The target was ribose-phosphate diphosphokinase from a diatom (Bacillariophyta), possibly a single domain of the enzyme. Its binding site spanned several helices and neighboring loops, mixing hydrophobic patches with charged side chains.

Target sequence: MVPVPVAAAYFHEEMCEMKPPEGWQPKHSKDFYYPKVTVVASHEGQVARATQFRDVIRRLSHQDVELAFISKTKLKTGDRTYIPDVVGNVEGRKCILVDDIVNTGTTLQTNVSRLSELGADGIYAWSTHGVFGPPGSVKTIDKIDAIEGLQYLLISNSIMNSSKLPPKIRQLNIAPLMAEAIARALHNQPISGILNLEEMRGIERYDG

Starting sequence of the 67-residue minibinder: MSFEEFLKSPEGQLILQLLTLQQFYQEKFERIIENAKDEEEKEKKLSRAYSSYLETAKIFLEEYRNQ

Predicted complex (target, then binder):
């Protein structure tokens, strides 16, 4: 299960750091500025995931975070592109596109362009998996980095050369945490000497 | 239990999520401490961020309990 709450917390923290517009005043001394946010399902199949994402941000921010989705409307005749139909409020709002896979970036580019046309005030994306086409295509990564109107894409999977990611692609680093999760599971399940001896020997092999 | 079996288990998913969250917020807390202009701003930002951290962790625990 990809961690929707962690990705939602990532973007929530980004929203908490937005600079307030001129004239904004807190109602209470502890209040922080929080922008208007819409979570956008990249297609109808992502509405449940986007709803979960929106609900986490609502819970964290105590704000009325809205939901929108992009409909698969018919393609323009003769050129293989489609014109996304957006259902929901995006004008003047920070928009977070939610999808589970980004491959070539073409859909992302089209969706970002459409949200920009509709007046979104900053466009972000989250994808569970950044495939970026076979064979780890540098062209796809550069294409995504060049998308006008995109603030950044956050990916949750581990990619081999993550140090080569351009500024508009950010990664949640999960791999070191997998190793620590294994260590904590072994530490927290002390079927005493016998289990510990067998697992210590397994750990030694694993380190090699 | 294999590493892949662990990752698919409810316990493995919970631990992975909590560790990911902890790492993310630890970096956030450190940046707030380093960058805050005074003690009042530091306390305000840390309190808000810590509340978000705890609330996110509660979501993980609730999902684990309800599986």

All structures and binding effects here were computed, and none was tested by experiment. Each candidate was made from, and compared with, the best design so far, the current lead. Mutations always refer to the binder.

We begin with p.Phe24His + p.Lys44Ile + p.Ala49Ile + p.Glu55Ala, which was predicted to bind far worse. No reliable complex emerged. Phe24 had rested against target Ala9, Tyr10 and Glu13, Lys44 had hydrogen-bonded to the backbone of target Ser29 and Asp31, and Glu55 had formed a salt bridge with target Arg59. Isoleucine and alanine cannot supply those polar bonds.

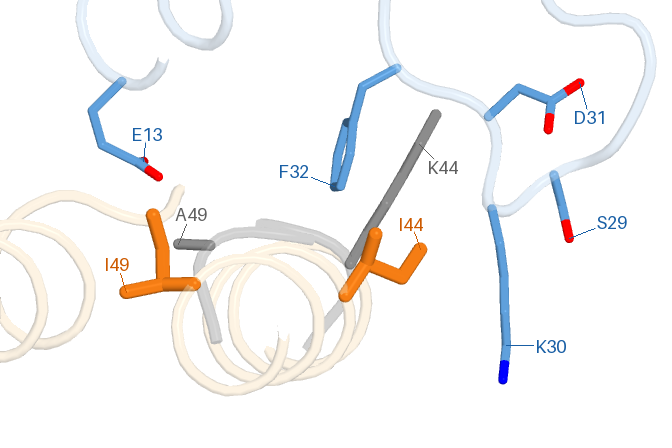
p.Lys44Ile and p.Ala49Ile near target Glu13 and Ser29 to Phe32, with old side chains gray, new ones orange and target residues blue. In every panel, a dashed line is a polar contact in that particular model; the discussion ignores those that don't recur across predictions.

The pair p.Arg48Lys + p.Lys58Arg came out far behind in the prediction, with its placement uncertain. Lys58 had only grazed the target, whereas Arg48 had paired with target Glu13 and lain against Cys16 and Phe32. Both charges were conserved, so arginine's reach and flat guanidinium group may have mattered.

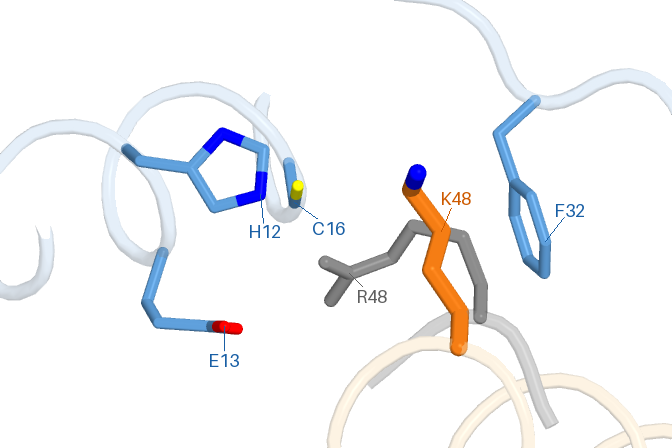
p.Arg48Lys beside target His12, Glu13, Cys16 and Phe32.

Next, p.Gln22Tyr + p.Ile59Glu was predicted to impair binding severely, and gave no dependable binding mode. Gln22 had lacked a steady partner, but Ile59 had nestled among target Pro5, Val56 and Arg59. A carboxylate probably suited that largely nonpolar niche poorly, despite the nearby arginine.

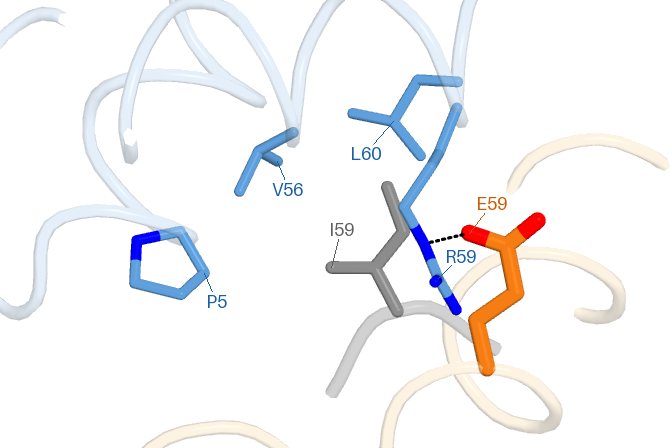
p.Ile59Glu among target Pro5, Val56, Arg59 and Leu60.

With p.Phe24Gln + p.Glu55Tyr, predicted binding was much worse. Gln24 merely brushed the surface the phenyl ring had covered. Tyr55 traded the salt bridge for hydrogen bonds to target His62 and the Arg59 backbone. The binder shifted, and its Lys44 lost both backbone hydrogen bonds.

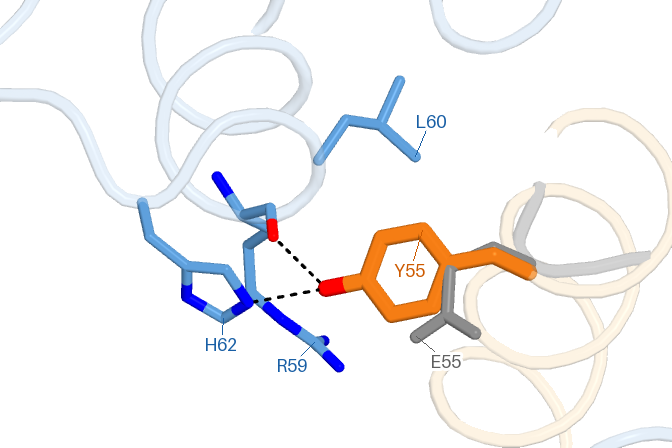
p.Glu55Tyr near target Arg59, Leu60 and His62, with the old binder laid onto the new pose.

The candidate p.Phe24Tyr + p.Tyr25Asn + p.Glu55Tyr + p.Thr56Tyr fell far behind in the prediction and could not be placed reliably. Tyr25 had hydrogen-bonded to target Glu13, which the shorter asparagine might not reach. The Glu55 charge was gone too, and a bulky ring replaced Thr56 beside target Pro5.

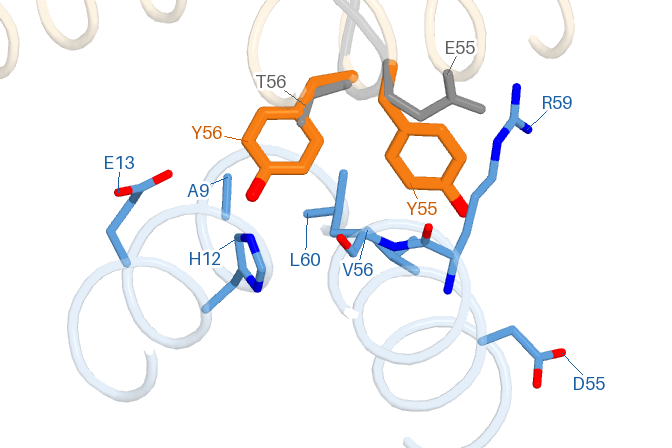
p.Glu55Tyr and p.Thr56Tyr near target His12, Val56, Arg59 and Leu60, with the variant laid onto the earlier pose.

Then p.Ile59Leu + p.Glu62Lys was predicted to bind worse. Leu59 still met target Val56 and Arg59 but lost Pro5. Glu62 had made a second salt bridge to target Arg59, while Lys62, sharing the arginine's charge, found no steady partner.

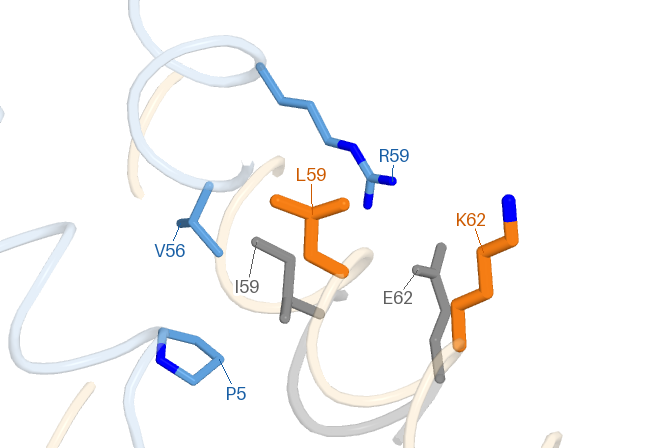
p.Ile59Leu and p.Glu62Lys beside target Pro5, Val56 and Arg59.

For p.Gln13Lys + p.Phe24Leu + p.Arg48Lys + p.Ser52Phe, the prediction was far worse binding, without a trustworthy complex. Gln13 had been peripheral. The other mutations removed the Phe24 ring, the Arg48 guanidinium and the Ser52 hydroxyl that had bonded to target His12, and any of these could have contributed.

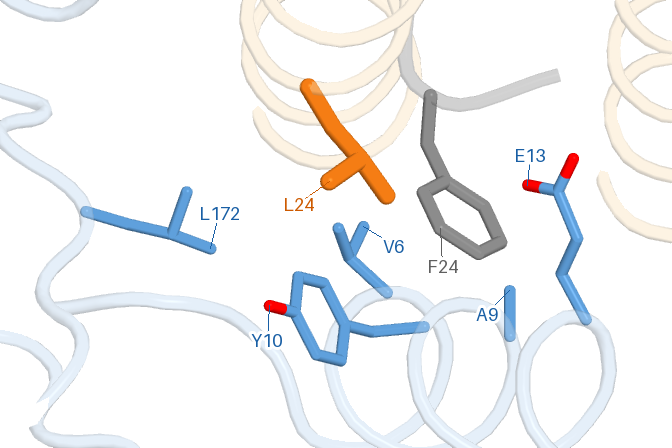
p.Phe24Leu against target Val6, Ala9, Tyr10, Glu13 and Leu172.

The combination p.Leu19Tyr + p.Thr56Leu was predicted to improve binding and became the current lead. Leu19 had touched target Leu177 and Ala181; Tyr19 met Met178 and Ala181. Leu56 kept threonine's contact with target Pro5, offering it a more hydrophobic partner. As the binder shifted, its Phe29 reached target Met200 and Ile203, and its Lys45 paired with target Glu17. Fuller nonpolar coverage may have helped, though neither mutation was tried alone.

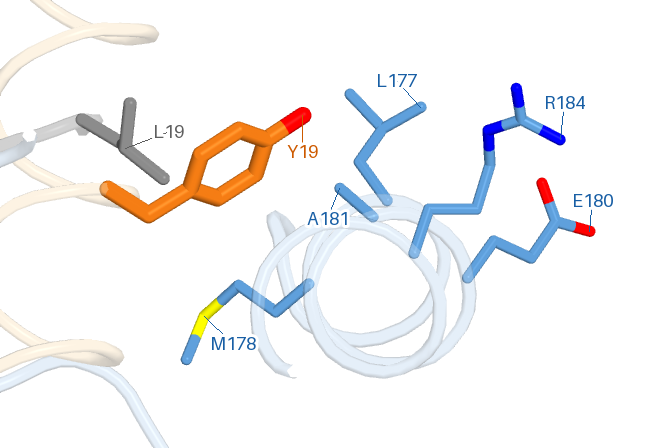
p.Leu19Tyr beside target Leu177, Met178, Glu180, Ala181 and Arg184.

On that background, p.Gln23Trp + p.Lys42Tyr + p.Tyr53Asn + p.Leu61Ile was predicted to bind much worse. Trp23 only skimmed target Leu172 and Asn173, and Tyr42 found no partner. Asn53 lost tyrosine's contacts with target Leu197 and Met200, Ile61 lost target Leu195, and binder Phe29 disengaged. Hydrophobic contact along this stretch seemed to matter.

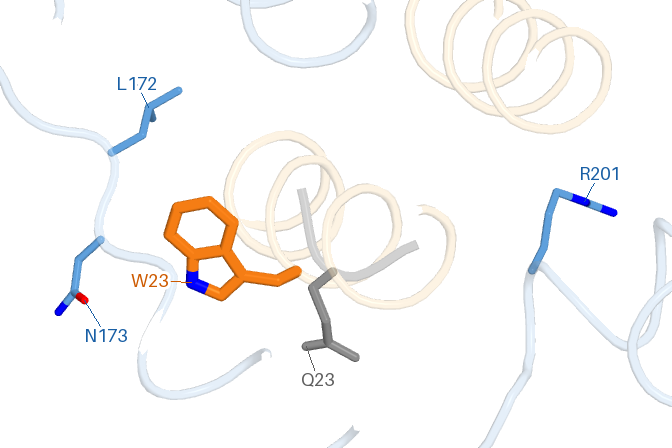
p.Gln23Trp near target Leu172, Asn173 and Arg201.

The mutations p.Phe24Tyr + p.Lys45Arg came out far behind in the prediction, leaving the binding mode unresolved. Lys45 had engaged target Glu17 and Phe32, and arginine preserved its charge. The added hydroxyl at binder position 24 may have been hard to accommodate near target Ala9 and Tyr10.

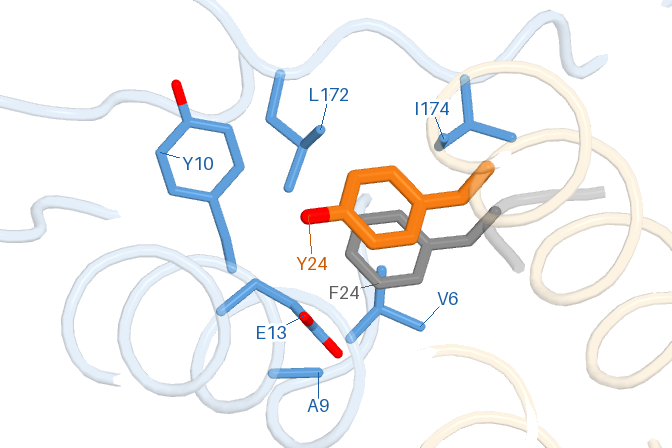
p.Phe24Tyr among target Val6, Ala9, Tyr10, Glu13, Leu172 and Ile174.

Predicted binding was worse with p.Tyr50Phe + p.Leu61Phe. The original residues had contacted target Ile203 and Leu195, respectively, and neither phenylalanine held a steady contact. Binder Ile15 and Phe29 also lost partners, suggesting that hydrophobicity alone could not ensure a fit.

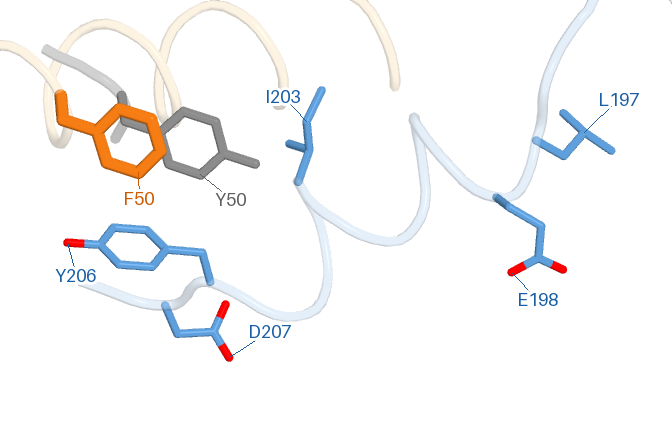
p.Tyr50Phe near target Leu197, Ile203 and Tyr206.

In turn, p.Tyr50Trp + p.Tyr53Ile was predicted to impair binding greatly. Neither replacement kept the tyrosines' contacts with target Leu197, Met200 and Ile203. A few nonpolar contacts appeared elsewhere, but binder Arg48 lost its salt bridge to target Glu13.

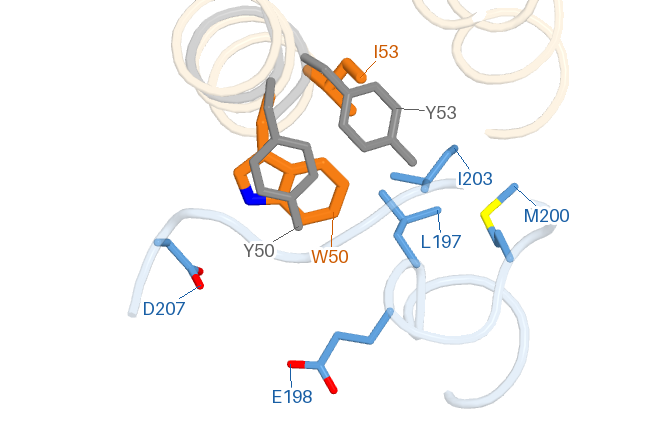
p.Tyr50Trp and p.Tyr53Ile near target Leu197, Met200 and Ile203.

The candidate p.Phe6Trp + p.Glu11Ser + p.Thr20Ile + p.Glu41Asp came out ahead in the prediction and became the current lead. In the preceding lead, Phe6 and Glu11 had lacked steady partners. Trp6 now lay against target Ala185 and Tyr206 and hydrogen-bonded to the Glu204 backbone. Ser11 also met target Glu204, where glutamate might have been repelled. Thr20 had touched target Val6 and Ile174; Ile20 fitted against the hydrophobic Ile174, Leu177 and Met178. Asp41, like its predecessor, stayed clear. The binder shifted, its Phe3 gaining target Ala185, Leu186 and Tyr206, so no single mutation could take the credit.

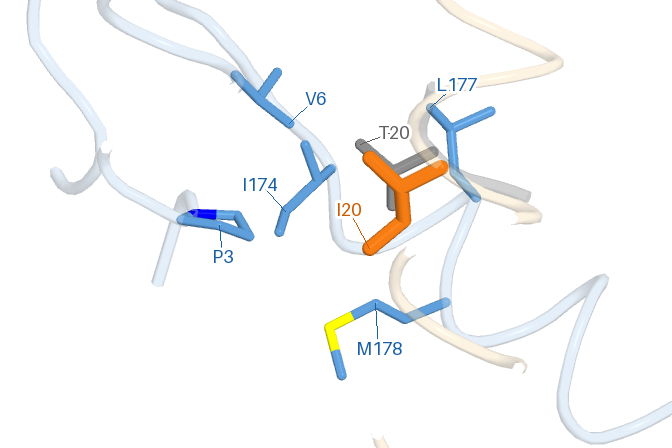
p.Thr20Ile among target Pro3, Val6, Ile174, Leu177 and Met178.

From there, p.Ser52Val + p.Leu61Ile was predicted to bind far worse. Val52 touched target Leu60 but could not replace serine's hydrogen bond to target His12, and Ile61 lost leucine's contact with target Glu199. The binder moved, drawing its Phe3 and Trp6 off target Tyr206.

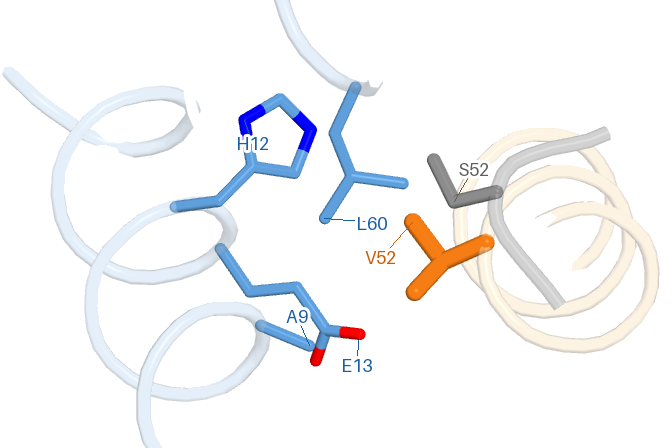
p.Ser52Val beside target Ala9, His12, Glu13 and Leu60.

A large predicted impairment followed p.Phe3Ala + p.Gln22Ser + p.Lys45Asp + p.Arg48Glu, with no convincing complex. Alanine could hardly cover target Ile182, Ala185, Leu186 and Tyr206 as Phe3 had, and serine shortened a side chain that had reached target Ile194. The charge reversals probably clashed with target Glu13 and Glu17.

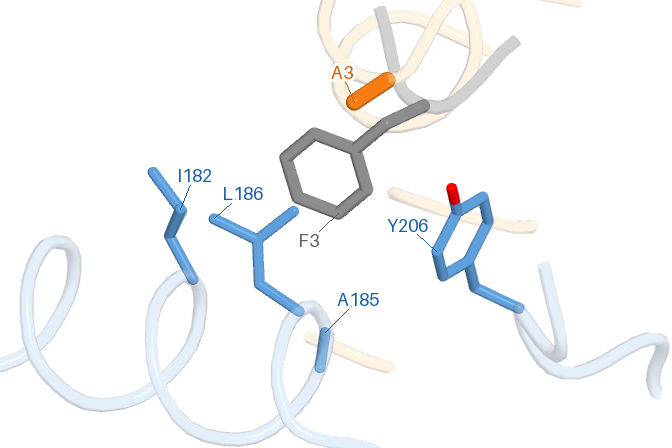
p.Phe3Ala near target Ile182, Ala185, Leu186 and Tyr206, with the variant laid onto the earlier pose.

The set p.Leu7Lys + p.Lys45Ser + p.Ser52Leu + p.Glu55Arg came out far behind in the prediction, its position on the target unsettled. Leu7 had contacted target Ile182 and Lys45 target Phe32, roles that a charged and a much shorter replacement, respectively, might fill poorly. Leu52 lacked the hydroxyl for target His12, and Arg55 matched the charge of its former partner, target Arg59.

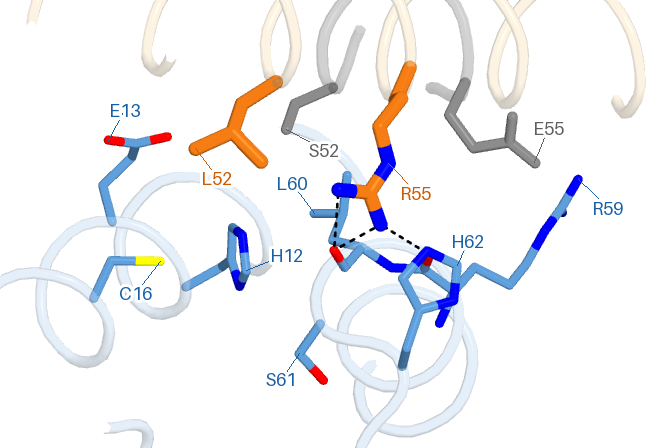
p.Glu55Arg and p.Ser52Leu near target His12, Glu13, Arg59 and Leu60.

With p.Ser11Gln + p.Gln22Tyr + p.Lys45Arg + p.Glu62Leu, the binder was predicted to bind worse. Gln11 left target Glu204 to hydrogen-bond with the Gln189 backbone, and Arg45 paired with target Glu17. However, Tyr22 lost target Ile194, Leu62 gave up the salt bridge to target Arg59, and binder Phe3 slid off its hydrophobic patch. The new polar bonds apparently did not compensate.

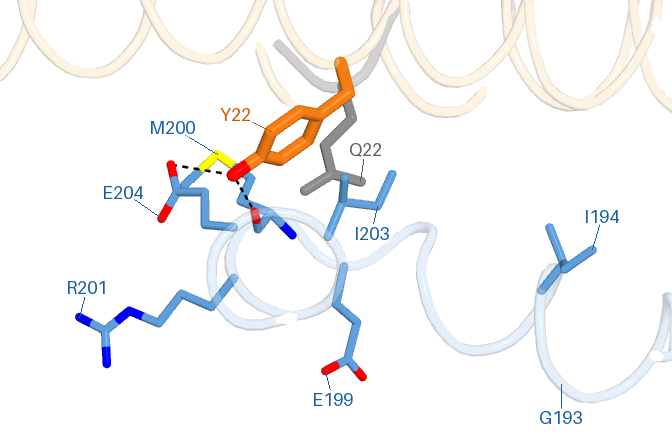
p.Gln22Tyr near target Ile194, Met200 and Ile203.

The pair p.Ser9Thr + p.Ser52Val was predicted to impair binding heavily. Neither residue at binder position 9 made steady contact. Val52 again exchanged the hydrogen bond to target His12 for contact with Leu60, and binder Trp6, Leu16 and Phe24 each lost a partner. This pointed toward position 52, without isolating it.

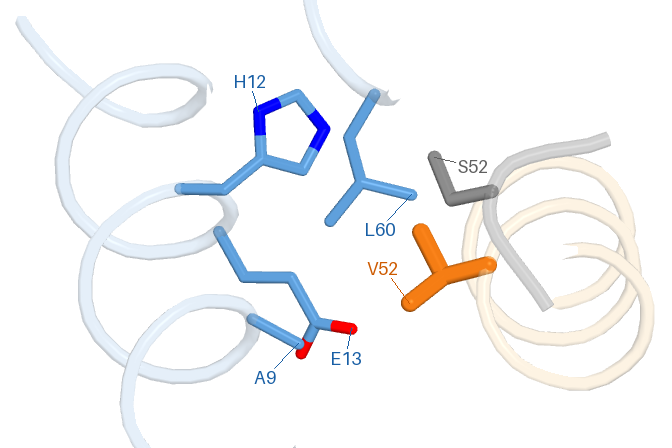
p.Ser52Val among target Ala9, His12, Glu13 and Leu60.

The best design overall carried p.Phe6Trp + p.Glu11Ser + p.Leu19Tyr + p.Thr20Ile + p.Glu41Asp + p.Thr56Leu. It was predicted to bind far better than the start, with a confidently modeled interface.

Final sequence: MSFEEWLKSPSGQLILQLYILQQFYQEKFERIIENAKDEEDKEKKLSRAYSSYLELAKIFLEEYRNQ

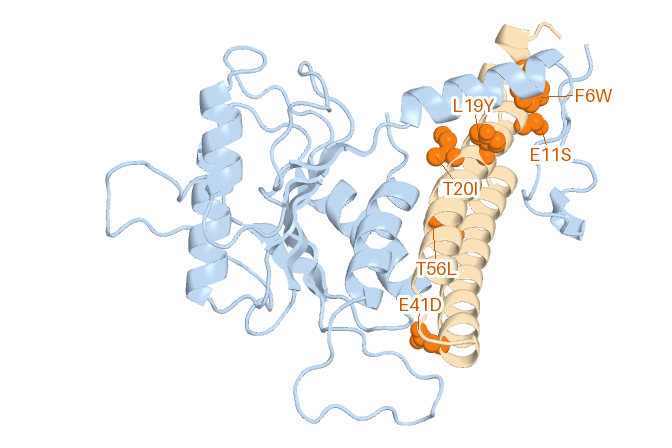
The final complex, with the target pale blue, the binder pale orange and side chains that differ from the start as orange spheres.

So what did this target want? The predictions favored broad hydrophobic coverage: binder Phe3, Trp6, Tyr19 and Ile20 along the target's Ile174 to Leu186 helix, with the first two also reaching target Tyr206. They favored Phe24 against target Ala9 and Tyr10, and aliphatic Leu56 and Ile59 near target Pro5, Leu60 and Arg59.

Around that surface, they favored matched polar partners: binder Tyr25, Lys28 and Arg48 for target Glu13, Lys44 for the backbone of target Ser29 and Asp31, a small hydroxyl at position 52 for target His12, and acidic Glu55 and Glu62 for target Arg59.

Although mutations always came in groups, the predictions argued against reversing those charges, making binder position 52 hydrophobic, or replacing binder Phe24, Arg48, Tyr50, Tyr53 or Leu61, even with a close chemical relative.